The target is a bacterial DUF3791 domain-containing protein, or possibly one domain of it: MTNEMKFFLFLIERYAAAKDRLTGDVLREWDERGVTQRIFNNYETYHQERLENAFEDIDSLLTTGRHAW

The starting binder is an antibody Fv: VH: QVQLVQSGAEVKKPGASVKVSCKASGFTITDYSMHWVRQAPGQRLEWMGWINVKYGFAIYDAKFQGRVTITRDTSASTAYMELSSLRSEDTAVYYCARFQWSDPDGDVWGQGTLVTVSS VL: DIVMTQSPDSLAVSLGERATINCKSSQSLYNSNYGKNLLAWYQQKPGQPPKLLIYWASTRASGVPDRFSGSGSGTDFTLTISSLQAEDVAVYYCKQNIDDYTFGGGTKVEIK

Predicted complex (target, then binder):
């Protein structure tokens, strides 16, 4: 398993926990909104930030279609 | 006042393991990731991996995967790096570091820990 | 894997003269979220840990003298010391932050 995939699984699990949601439901929402690949590819940014900053960016993608920064 | 203080130098035989500690003071380590970087004599700096201190999630460079374990004890404000199956090529100074490029304080590096592996 | 190549390996420069150090990456270091190249320069003196000089290719870290400047983009980067001082004798490393963290081989700067 690549570091990118390990990080993505860590990210979605922590995001789901922060939202009091099941990880599977979060993944379904990300897939339906067409942002899953963008979130996965944003490893270059998210691994450098506090995880909570990544959560804010994901919320921005879901609500506005744009990054928080 | 912000600093990382590492454990002292170690001398090891081939096949042994070493565990280096890195104690933070002057900042809350759970707000950051902690990195481990080594430098063999006369060689370039070599990134080994990092840990998300808050969650205990670690990622390693492929070169060290299977031999390195990075952990932390949040109550002690301390990160650890353990390298197993030591070889003479592992002789190096091992650094812990906090990388924060947008922070006015920049990087914070430990003083380094010399690990010598000799027969 | 991103390969970081520095040149020259060593450089001798007279006091007050310009020193120029090059760093080339095997892949672009541009990150569209930051709008920056994720390239840093470090200074390391004997027996000391590295010290950050430049981040985002051209942004000087706090407390770093303005004689240090970084430039370049994509795959080609330069560290310039506009007027070399005695305290600038050190080894200089570039580092990329794109996917992992890879350092260049270093450039030793000495007084001629």
């Amino acid at each position: 398993m690549t570091n990118e995939m390990k990080f993505f699984l860590f990210l979605i699990e922590r995001y789901a926990a922060a939202k009091d949601r099941l990880t599977g439901d979060v993944l379904r929402e990300w897939d339906e909104r067409g942002v899953t690949q963008r979130i996965f590819n944003n490893y270059e940014t998210y691994h450098q930030e506090r995880l909570e900053n990544a959560f804010e960016d994901i919320d921005s993608l879901l609500t506005t279609g744009r990054h928080a920064w | 006042q912000v600093q990382l203080v590492q454990s002292g130098a170690e001398v090891k035989k081939p096949g042994a393991s070493v565990k280096v500690s890195c104690k933070a003071s002057g900042f809350t380590i759970t707000d950051y990731s902690m990195h481990w970087v080594r430098q063999a004599p006369g060689q370039r700096l070599e990134w080994m991996g990092w840990i998300n201190v808050k969650y205990g999630f670690a990622i390693y460079d492929a070169k060290f995967q299977g031999r390195v374990t990075i952990t932390r004890d949040t109550s002690a404000s301390t990160a650890y790096m353990e390298l197993s199956s030591l070889r003479s090529e592992d002789t190096a100074v091992y650094y812990c570091a906090r990388f924060q490029w947008s922070d006015p304080d920049g990087d914070v590096w430990g003083q380094g820990t010399l690990v010598t592996v000799s027969s | 894997d991103i390969v970081m190549t520095q040149s020259p390996d060593s450089l001798a420069v007279s006091l007050g003269e310009r020193a120029t150090i090059n760093c080339k990456s095997s892949q672009s270091l541009y990150n569209s979220n930051y709008g920056k190249n994720l390239l840093a320069w470090y200074q390391q003196k004997p027996g000391q840990p590295p010290k950050l000089l430049i981040y985002w290719a051209s942004t000087r870290a706090s407390g770093v003298p303005d004689r240090f400047s970084g430039s370049g983009s994509g795959t080609d980067f330069t560290l310039t010391i506009s007027s070399l001082q005695a305290e600038d004798v050190a080894v200089y490393y570039c580092k990329q932050n794109i996917d992992d963290y890879t350092f260049g081989g270093g450039t030793k700067v000495e007084i001629k």

The site is mostly helical. On one side, the heavy chain's CDR-H2 covers a hydrophobic patch of target Phe7, Phe10 and Leu51. On the other, the light chain's CDR-L1 and CDR-L3 meet a more polar stretch from Glu44 to Glu49. Binder residues carry the prefix H: or L: and are numbered sequentially along each chain, while target residues have no prefix. All structures and effects on binding here are computed predictions, and none has been measured. Each candidate is built on the running best and compared with it.

The first candidate has glycine in place of L:Tyr34, a CDR-L1 residue that rests against Thr45 and Glu49 and hydrogen bonds to Glu49. The predicted effect is that binding gets much weaker, and the starting design stays the running best. No reliable pose emerges, so the cause is uncertain, though glycine removes both ring and hydroxyl and may loosen the loop.

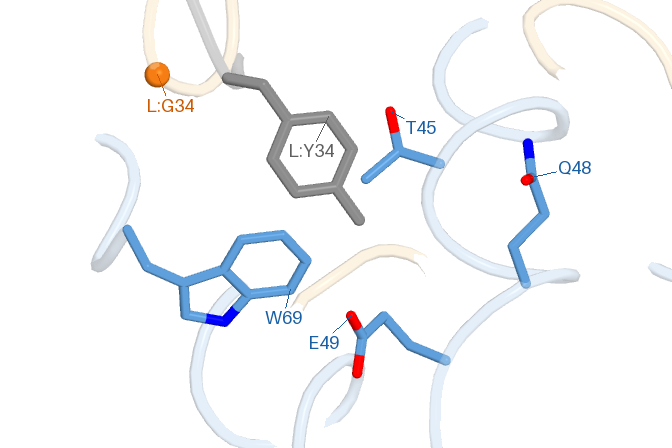
Glycine in place of L:Tyr34 near Thr45, Gln48, Glu49 and Trp69, with the old side chain gray, the new one orange and target residues blue. These views use one predicted model apiece and draw its polar contacts as dashes; some don't hold up in repeat predictions, and the text doesn't count them.

Next comes arginine in place of L:Asp99 in CDR-L3, where the aspartate sits close to the equally negative Glu4. The change is expected to make binding stronger, and this becomes the running best. The arginine forms a salt bridge with Glu4, so the gain plausibly comes from turning repulsion into attraction.

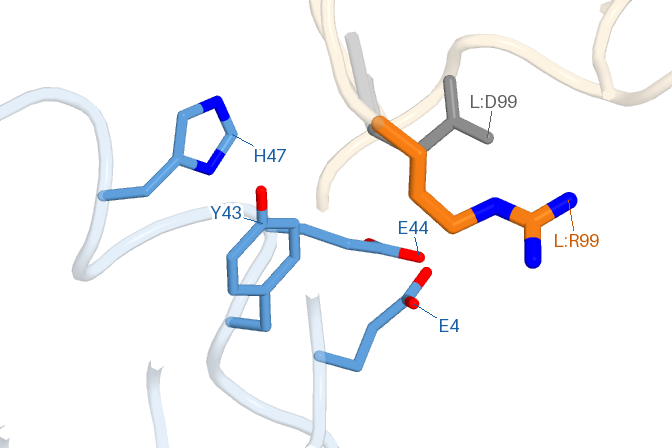
Arginine in place of L:Asp99, with Glu4, Tyr43, Glu44 and His47.

Serine in place of L:Asn33 shortens a CDR-L1 side chain that now hydrogen bonds to Asn42 and Thr45 and lies against Thr45. This variant is predicted to be about as able to bind, and asparagine stays. Serine keeps these contacts and also touches Trp69, suggesting that either small polar residue can do the job.

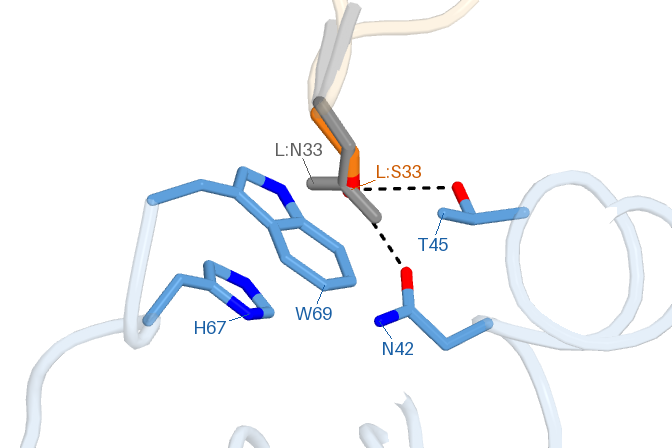
Serine in place of L:Asn33, with Asn42, Thr45, His67 and Trp69.

In CDR-H2, asparagine in place of H:Lys54 removes a charge that pairs with Glu52 but also lies near the positive Arg50. The change appears to have little effect on predicted binding and is not kept. Asparagine only grazes Glu52. Losing an attraction and a repulsion together may roughly cancel out.

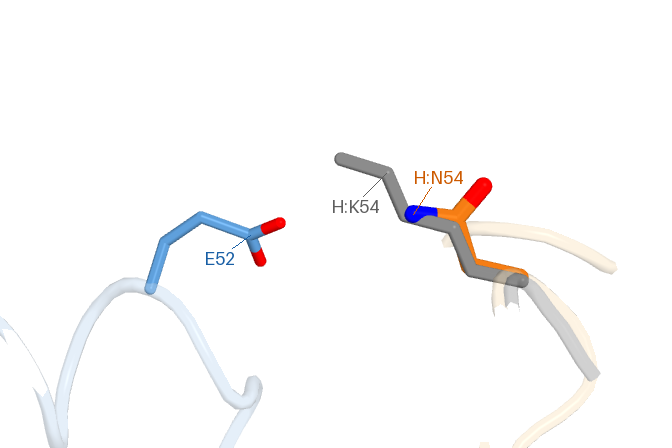
Asparagine in place of H:Lys54, with Glu52.

Phenylalanine in place of L:Tyr34 keeps the ring that lies against Thr45 and Glu49 but drops the hydroxyl that bonds to Glu49. Binding-wise, the variant is predicted to be badly impaired, so tyrosine stays. The new ring touches Thr45 and Trp69 but loses Glu49. Since only the hydroxyl differs, its hydrogen bond looks important.

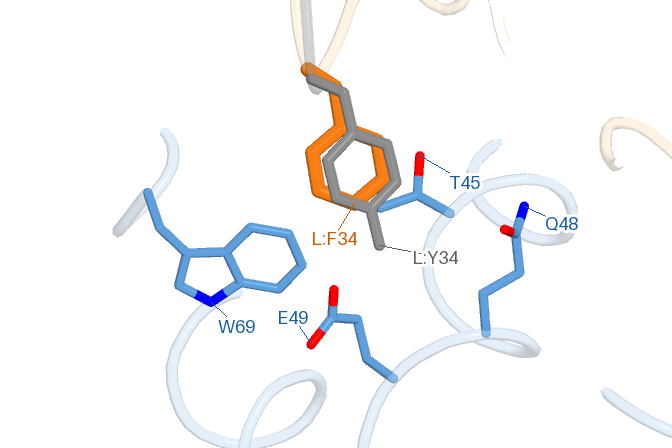
Phenylalanine in place of L:Tyr34, with Thr45, Gln48, Glu49 and Trp69.

Histidine in place of L:Tyr34 offers Thr45 and Glu49 a smaller ring that can itself donate a hydrogen bond. The computed effect is that binding gets much weaker, and the change is dropped. Histidine also settles against Thr45 and Trp69, and a new backbone hydrogen bond from H:Ser102 to Glu49 does not make up the loss. Taken together, the substitutions here suggest that Glu49 needs a donor with tyrosine's reach.

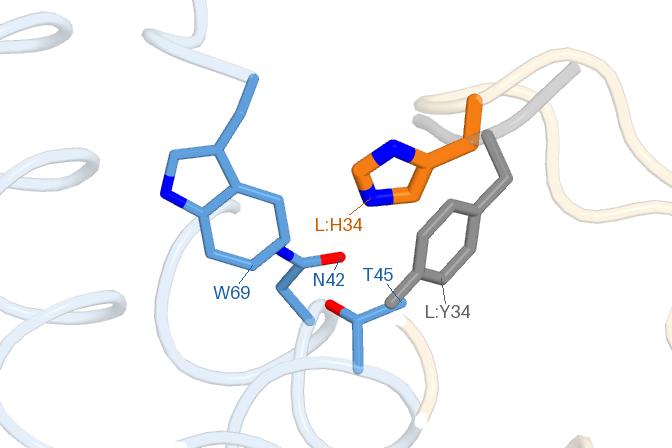
Histidine in place of L:Tyr34, with Asn42, Thr45 and Trp69, and the old binder laid onto the new pose.

Valine in place of H:Phe57 shrinks a CDR-H2 residue that nestles against Lys6, Phe7 and Phe10. The change is expected to make binding far weaker, and the running best stands. Valine reaches only Phe10, and L:Ile98 loses touch with Glu44, although the H:Ser102 backbone bonds to Glu49. Valine is hydrophobic but probably too small to cover this aromatic patch.

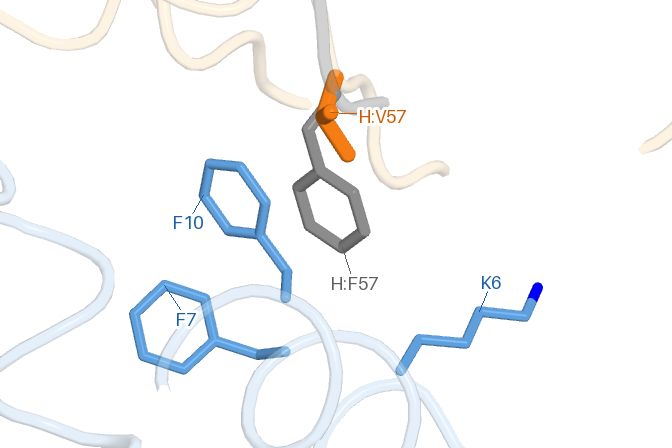
Valine in place of H:Phe57, with Lys6, Phe7 and Phe10.

Nearby, proline in place of H:Tyr55 replaces a ring that contacts Phe10, Arg14 and Leu51 and whose hydroxyl bonds to Glu52. The variant is predicted to be far less able to bind and is set aside. Its pose is too uncertain to read contacts from. Proline lacks tyrosine's ring and hydroxyl and also constrains the backbone, and these possible causes cannot be separated.

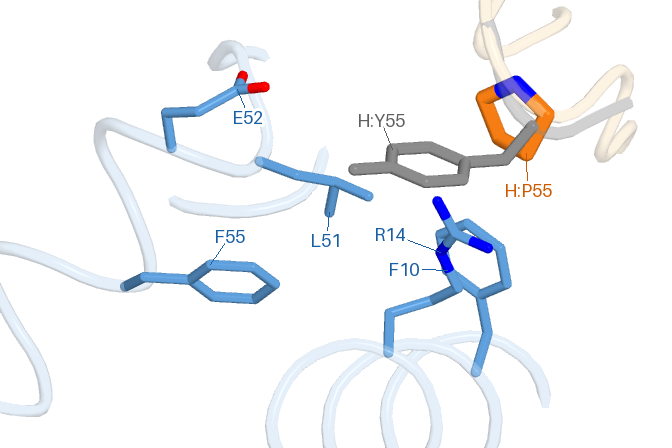
Proline in place of H:Tyr55, with Phe10, Arg14, Leu51, Glu52 and Phe55.

In CDR-H3, isoleucine in place of H:Trp101 replaces a bulky residue that makes no consistent contact with the target. The change appears to improve predicted binding and joins the running best. Isoleucine sits against Gln48, perhaps because a compact side chain can settle where the large indole cannot.

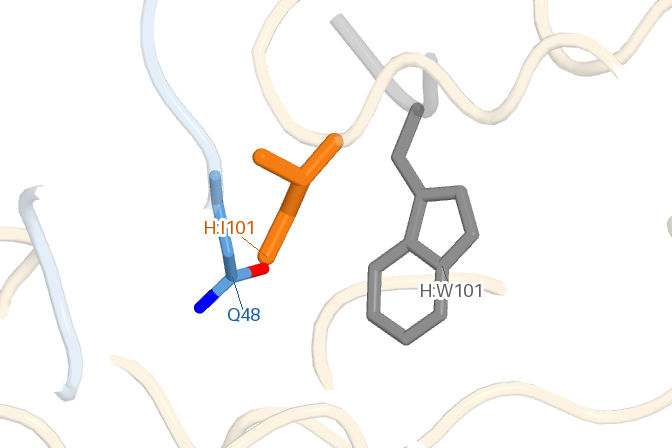
Isoleucine in place of H:Trp101, with Gln48.

Leucine in place of L:Ile98 moves the branch point of a CDR-L3 side chain that leans on Glu44. Binding-wise, the variant is predicted to be improved, and it is carried forward. Leucine still touches Glu44, and its backbone now hydrogen bonds to His47. L:Asn31 gains a bond to the Glu44 backbone, while L:Arg99 loses contact with Tyr43. Less crowding beside the main chain may let the light-chain loops seat better.

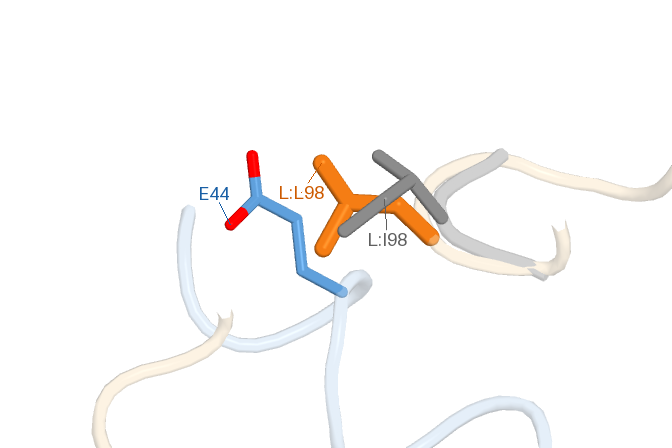
Leucine in place of L:Ile98, with Glu44.

Serine in place of L:Asn31 shortens the CDR-L1 residue that hydrogen bonds to Thr45 and the Glu44 backbone. The likely effect is a large drop in predicted binding, so asparagine stays. Serine hardly reaches either partner, and the bond between the L:Leu98 backbone and His47 goes too. Unlike L:Asn33, this position seems to need the amide's length.

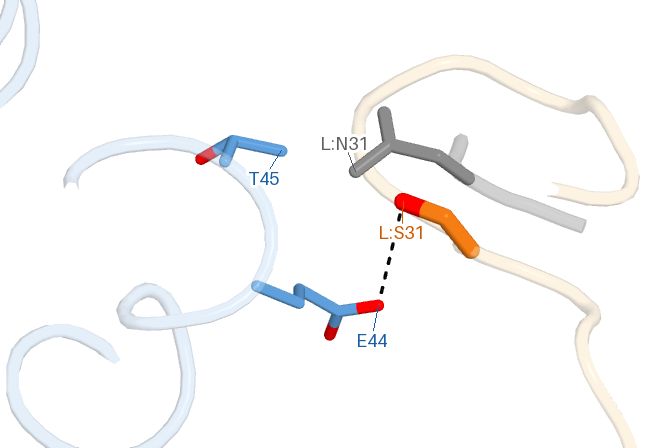
Serine in place of L:Asn31, with Glu44 and Thr45.

Threonine in place of H:Ala58 enlarges a CDR-H2 residue with no lasting target contact. Binding is expected to be neither stronger nor weaker, and the change is not adopted. The threonine backbone bonds to Lys6, but H:Asn52 loses its packing on Phe10 and H:Lys54 comes near Arg50. These shifts may offset one another.

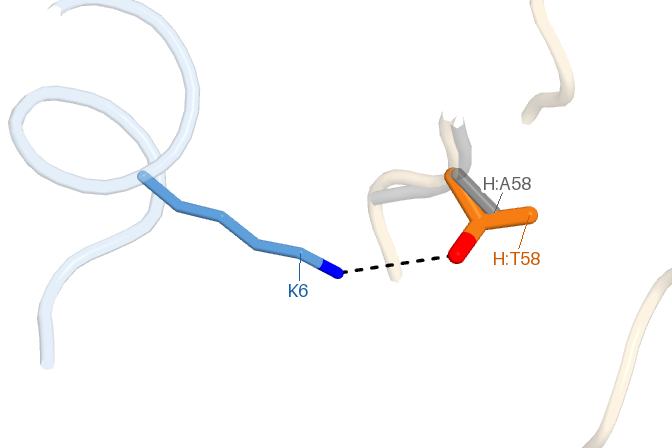
Threonine in place of H:Ala58, with Lys6.

Isoleucine in place of L:Tyr101 removes a CDR-L3 ring that both lies against His47 and hydrogen bonds to it. The variant is predicted to be less able to bind, and tyrosine is retained. Isoleucine finds no stable contact, and the bonds from L:Asn31 to the Glu44 backbone and from the L:Asn97 backbone to His47 disappear. The tyrosine probably helps hold this wider network in position.

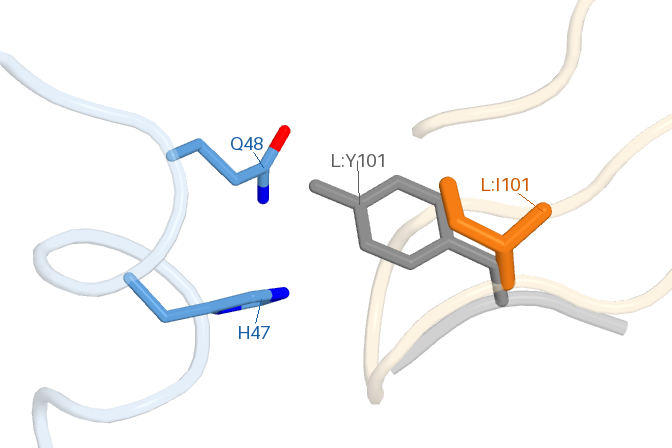
Isoleucine in place of L:Tyr101, with His47 and Gln48.

In CDR-H1, histidine in place of H:Ser33 puts a ring where the serine has no regular contact with the target. The change appears to improve predicted binding, giving a new running best. Histidine hydrogen bonds to the His47 backbone and rests on Gln48, so it seems to span a gap that serine leaves open. This apparently outweighs H:Lys54 nearing Arg50 and the lost packing of H:Asn52 on Phe10 and L:Tyr34 on Glu49.

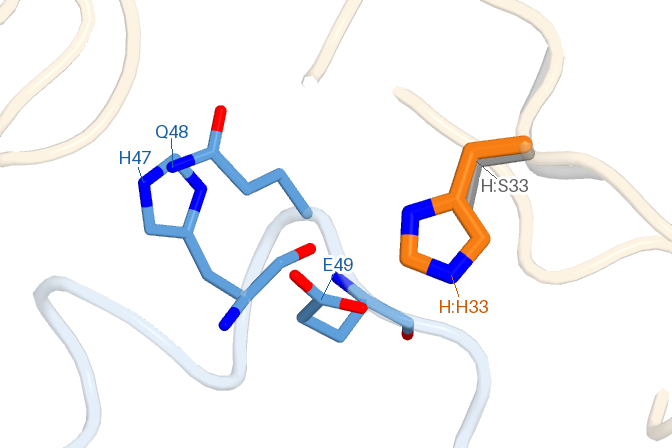
Histidine in place of H:Ser33, with His47, Gln48 and Glu49.

Tyrosine in place of H:Asp31, also in CDR-H1, removes a salt bridge with Arg50. Binding-wise, the variant is predicted to be essentially unchanged, and aspartate stays. Tyrosine only brushes Arg50. The salt bridge may be worth little, as is common for charge pairs exposed to water.

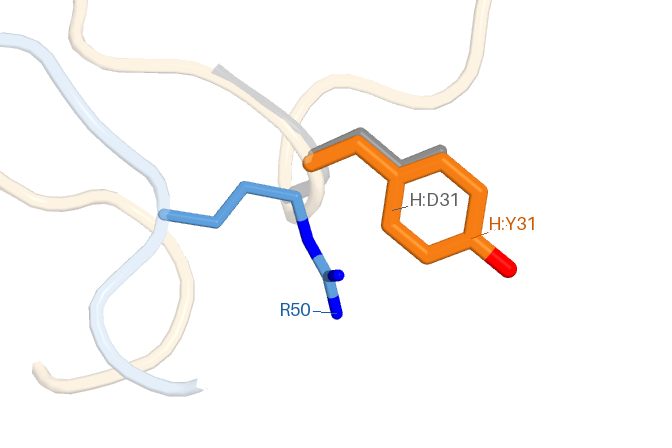
Tyrosine in place of H:Asp31, with Arg50.

Serine in place of H:Ile59 makes a CDR-H2 residue that sits against Asn3 small and polar. The modelled effect is that binding gets much weaker, and the change is discarded. Serine hydrogen bonds to Asn3, L:Tyr34 regains its packing on Glu49 and H:Lys54 moves clear of Arg50. However, H:Gln65 loses a hydrogen bond to Lys6, and L:Asn31 its bond to the Glu44 backbone. Isoleucine's nonpolar bulk may be what keeps the binder seated.

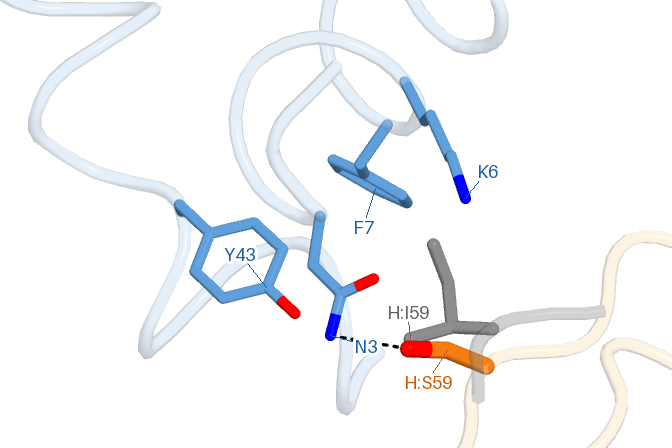
Serine in place of H:Ile59, with Asn3, Lys6, Phe7 and Tyr43.

Arginine in place of H:Asn52 brings a long, charged side chain to a CDR-H2 position that only skims Phe10 and Leu51. The change is expected to make binding weaker, so the running best holds. Arginine lies against Phe7, Phe10 and Leu51 and bonds to the backbone of Tyr46, His47 and Glu49, yet H:Trp50 loses contact with Phe7 and His47. Displacing that tryptophan and burying a charge may cost more than the new contacts return.

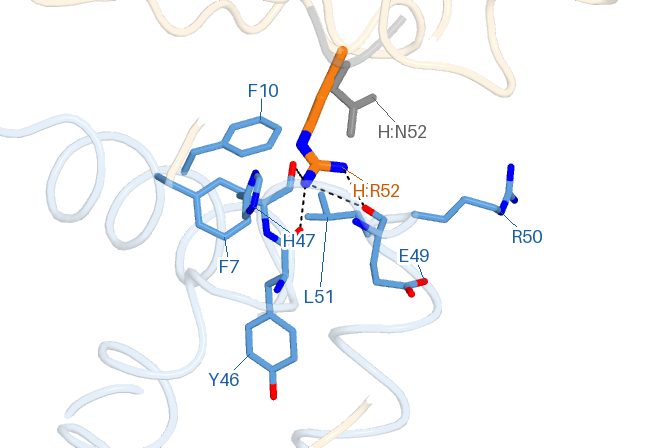
Arginine in place of H:Asn52, with Phe7, Phe10, Tyr46, His47, Glu49, Arg50 and Leu51.

Leucine in place of H:Ile59 reshapes the side chain against Asn3 while keeping its size. The variant is predicted to be about as able to bind, and isoleucine stays. Leucine touches Lys6, Phe7 and Tyr43 as well as Asn3, and L:Tyr34 gains a hydrogen bond to Gln48. Set beside the serine result, this suggests that nonpolar bulk matters here more than exact shape.

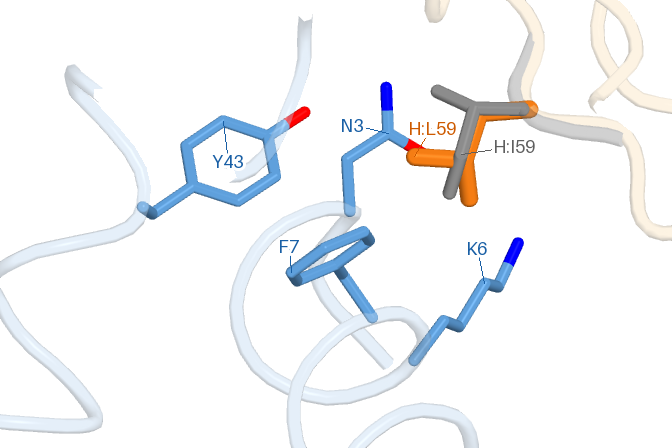
Leucine in place of H:Ile59, with Asn3, Lys6, Phe7 and Tyr43.

The overall best design carries L:Arg99, H:Ile101, L:Leu98 and H:His33. It has a confidently modelled interface and is predicted to bind far better than the start.

Its sequence is: VH: QVQLVQSGAEVKKPGASVKVSCKASGFTITDYHMHWVRQAPGQRLEWMGWINVKYGFAIYDAKFQGRVTITRDTSASTAYMELSSLRSEDTAVYYCARFQISDPDGDVWGQGTLVTVSS VL: DIVMTQSPDSLAVSLGERATINCKSSQSLYNSNYGKNLLAWYQQKPGQPPKLLIYWASTRASGVPDRFSGSGSGTDFTLTISSLQAEDVAVYYCKQNLRDYTFGGGTKVEIK

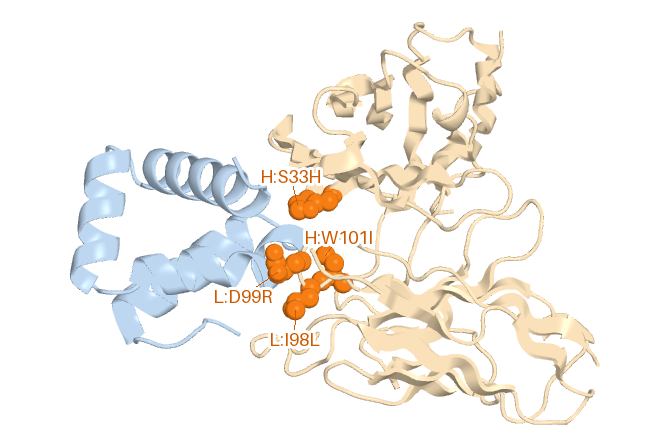
The final complex, with the target pale blue, the binder pale orange and the side chains that differ from the start as orange spheres.

For this target, the predictions favor large hydrophobic side chains over the patch around Phe7 and Phe10: aromatics at H:55 and H:57, isoleucine or leucine at H:59, and room for H:Trp50. Along the polar stretch, they favor hydrogen bonding groups with enough reach, namely L:Asn31 for Glu44 and Thr45, L:Tyr34 for Glu49, and L:Tyr101 and H:His33 for His47. They also favor leucine at L:98 against Glu44, a compact hydrophobic residue at H:101 against Gln48, and a positive charge at L:99 facing Glu4. Positions L:33, H:31, H:54 and H:58 tolerate the changes tried.

The predictions argue against an acid beside Glu4, proline at H:55 and arginine at H:52. They also argue against losing the hydroxyl of L:Tyr34 or shrinking L:Asn31, H:Phe57 or H:Ile59. New contacts tend to help only when the established packing and hydrogen bonds largely survive.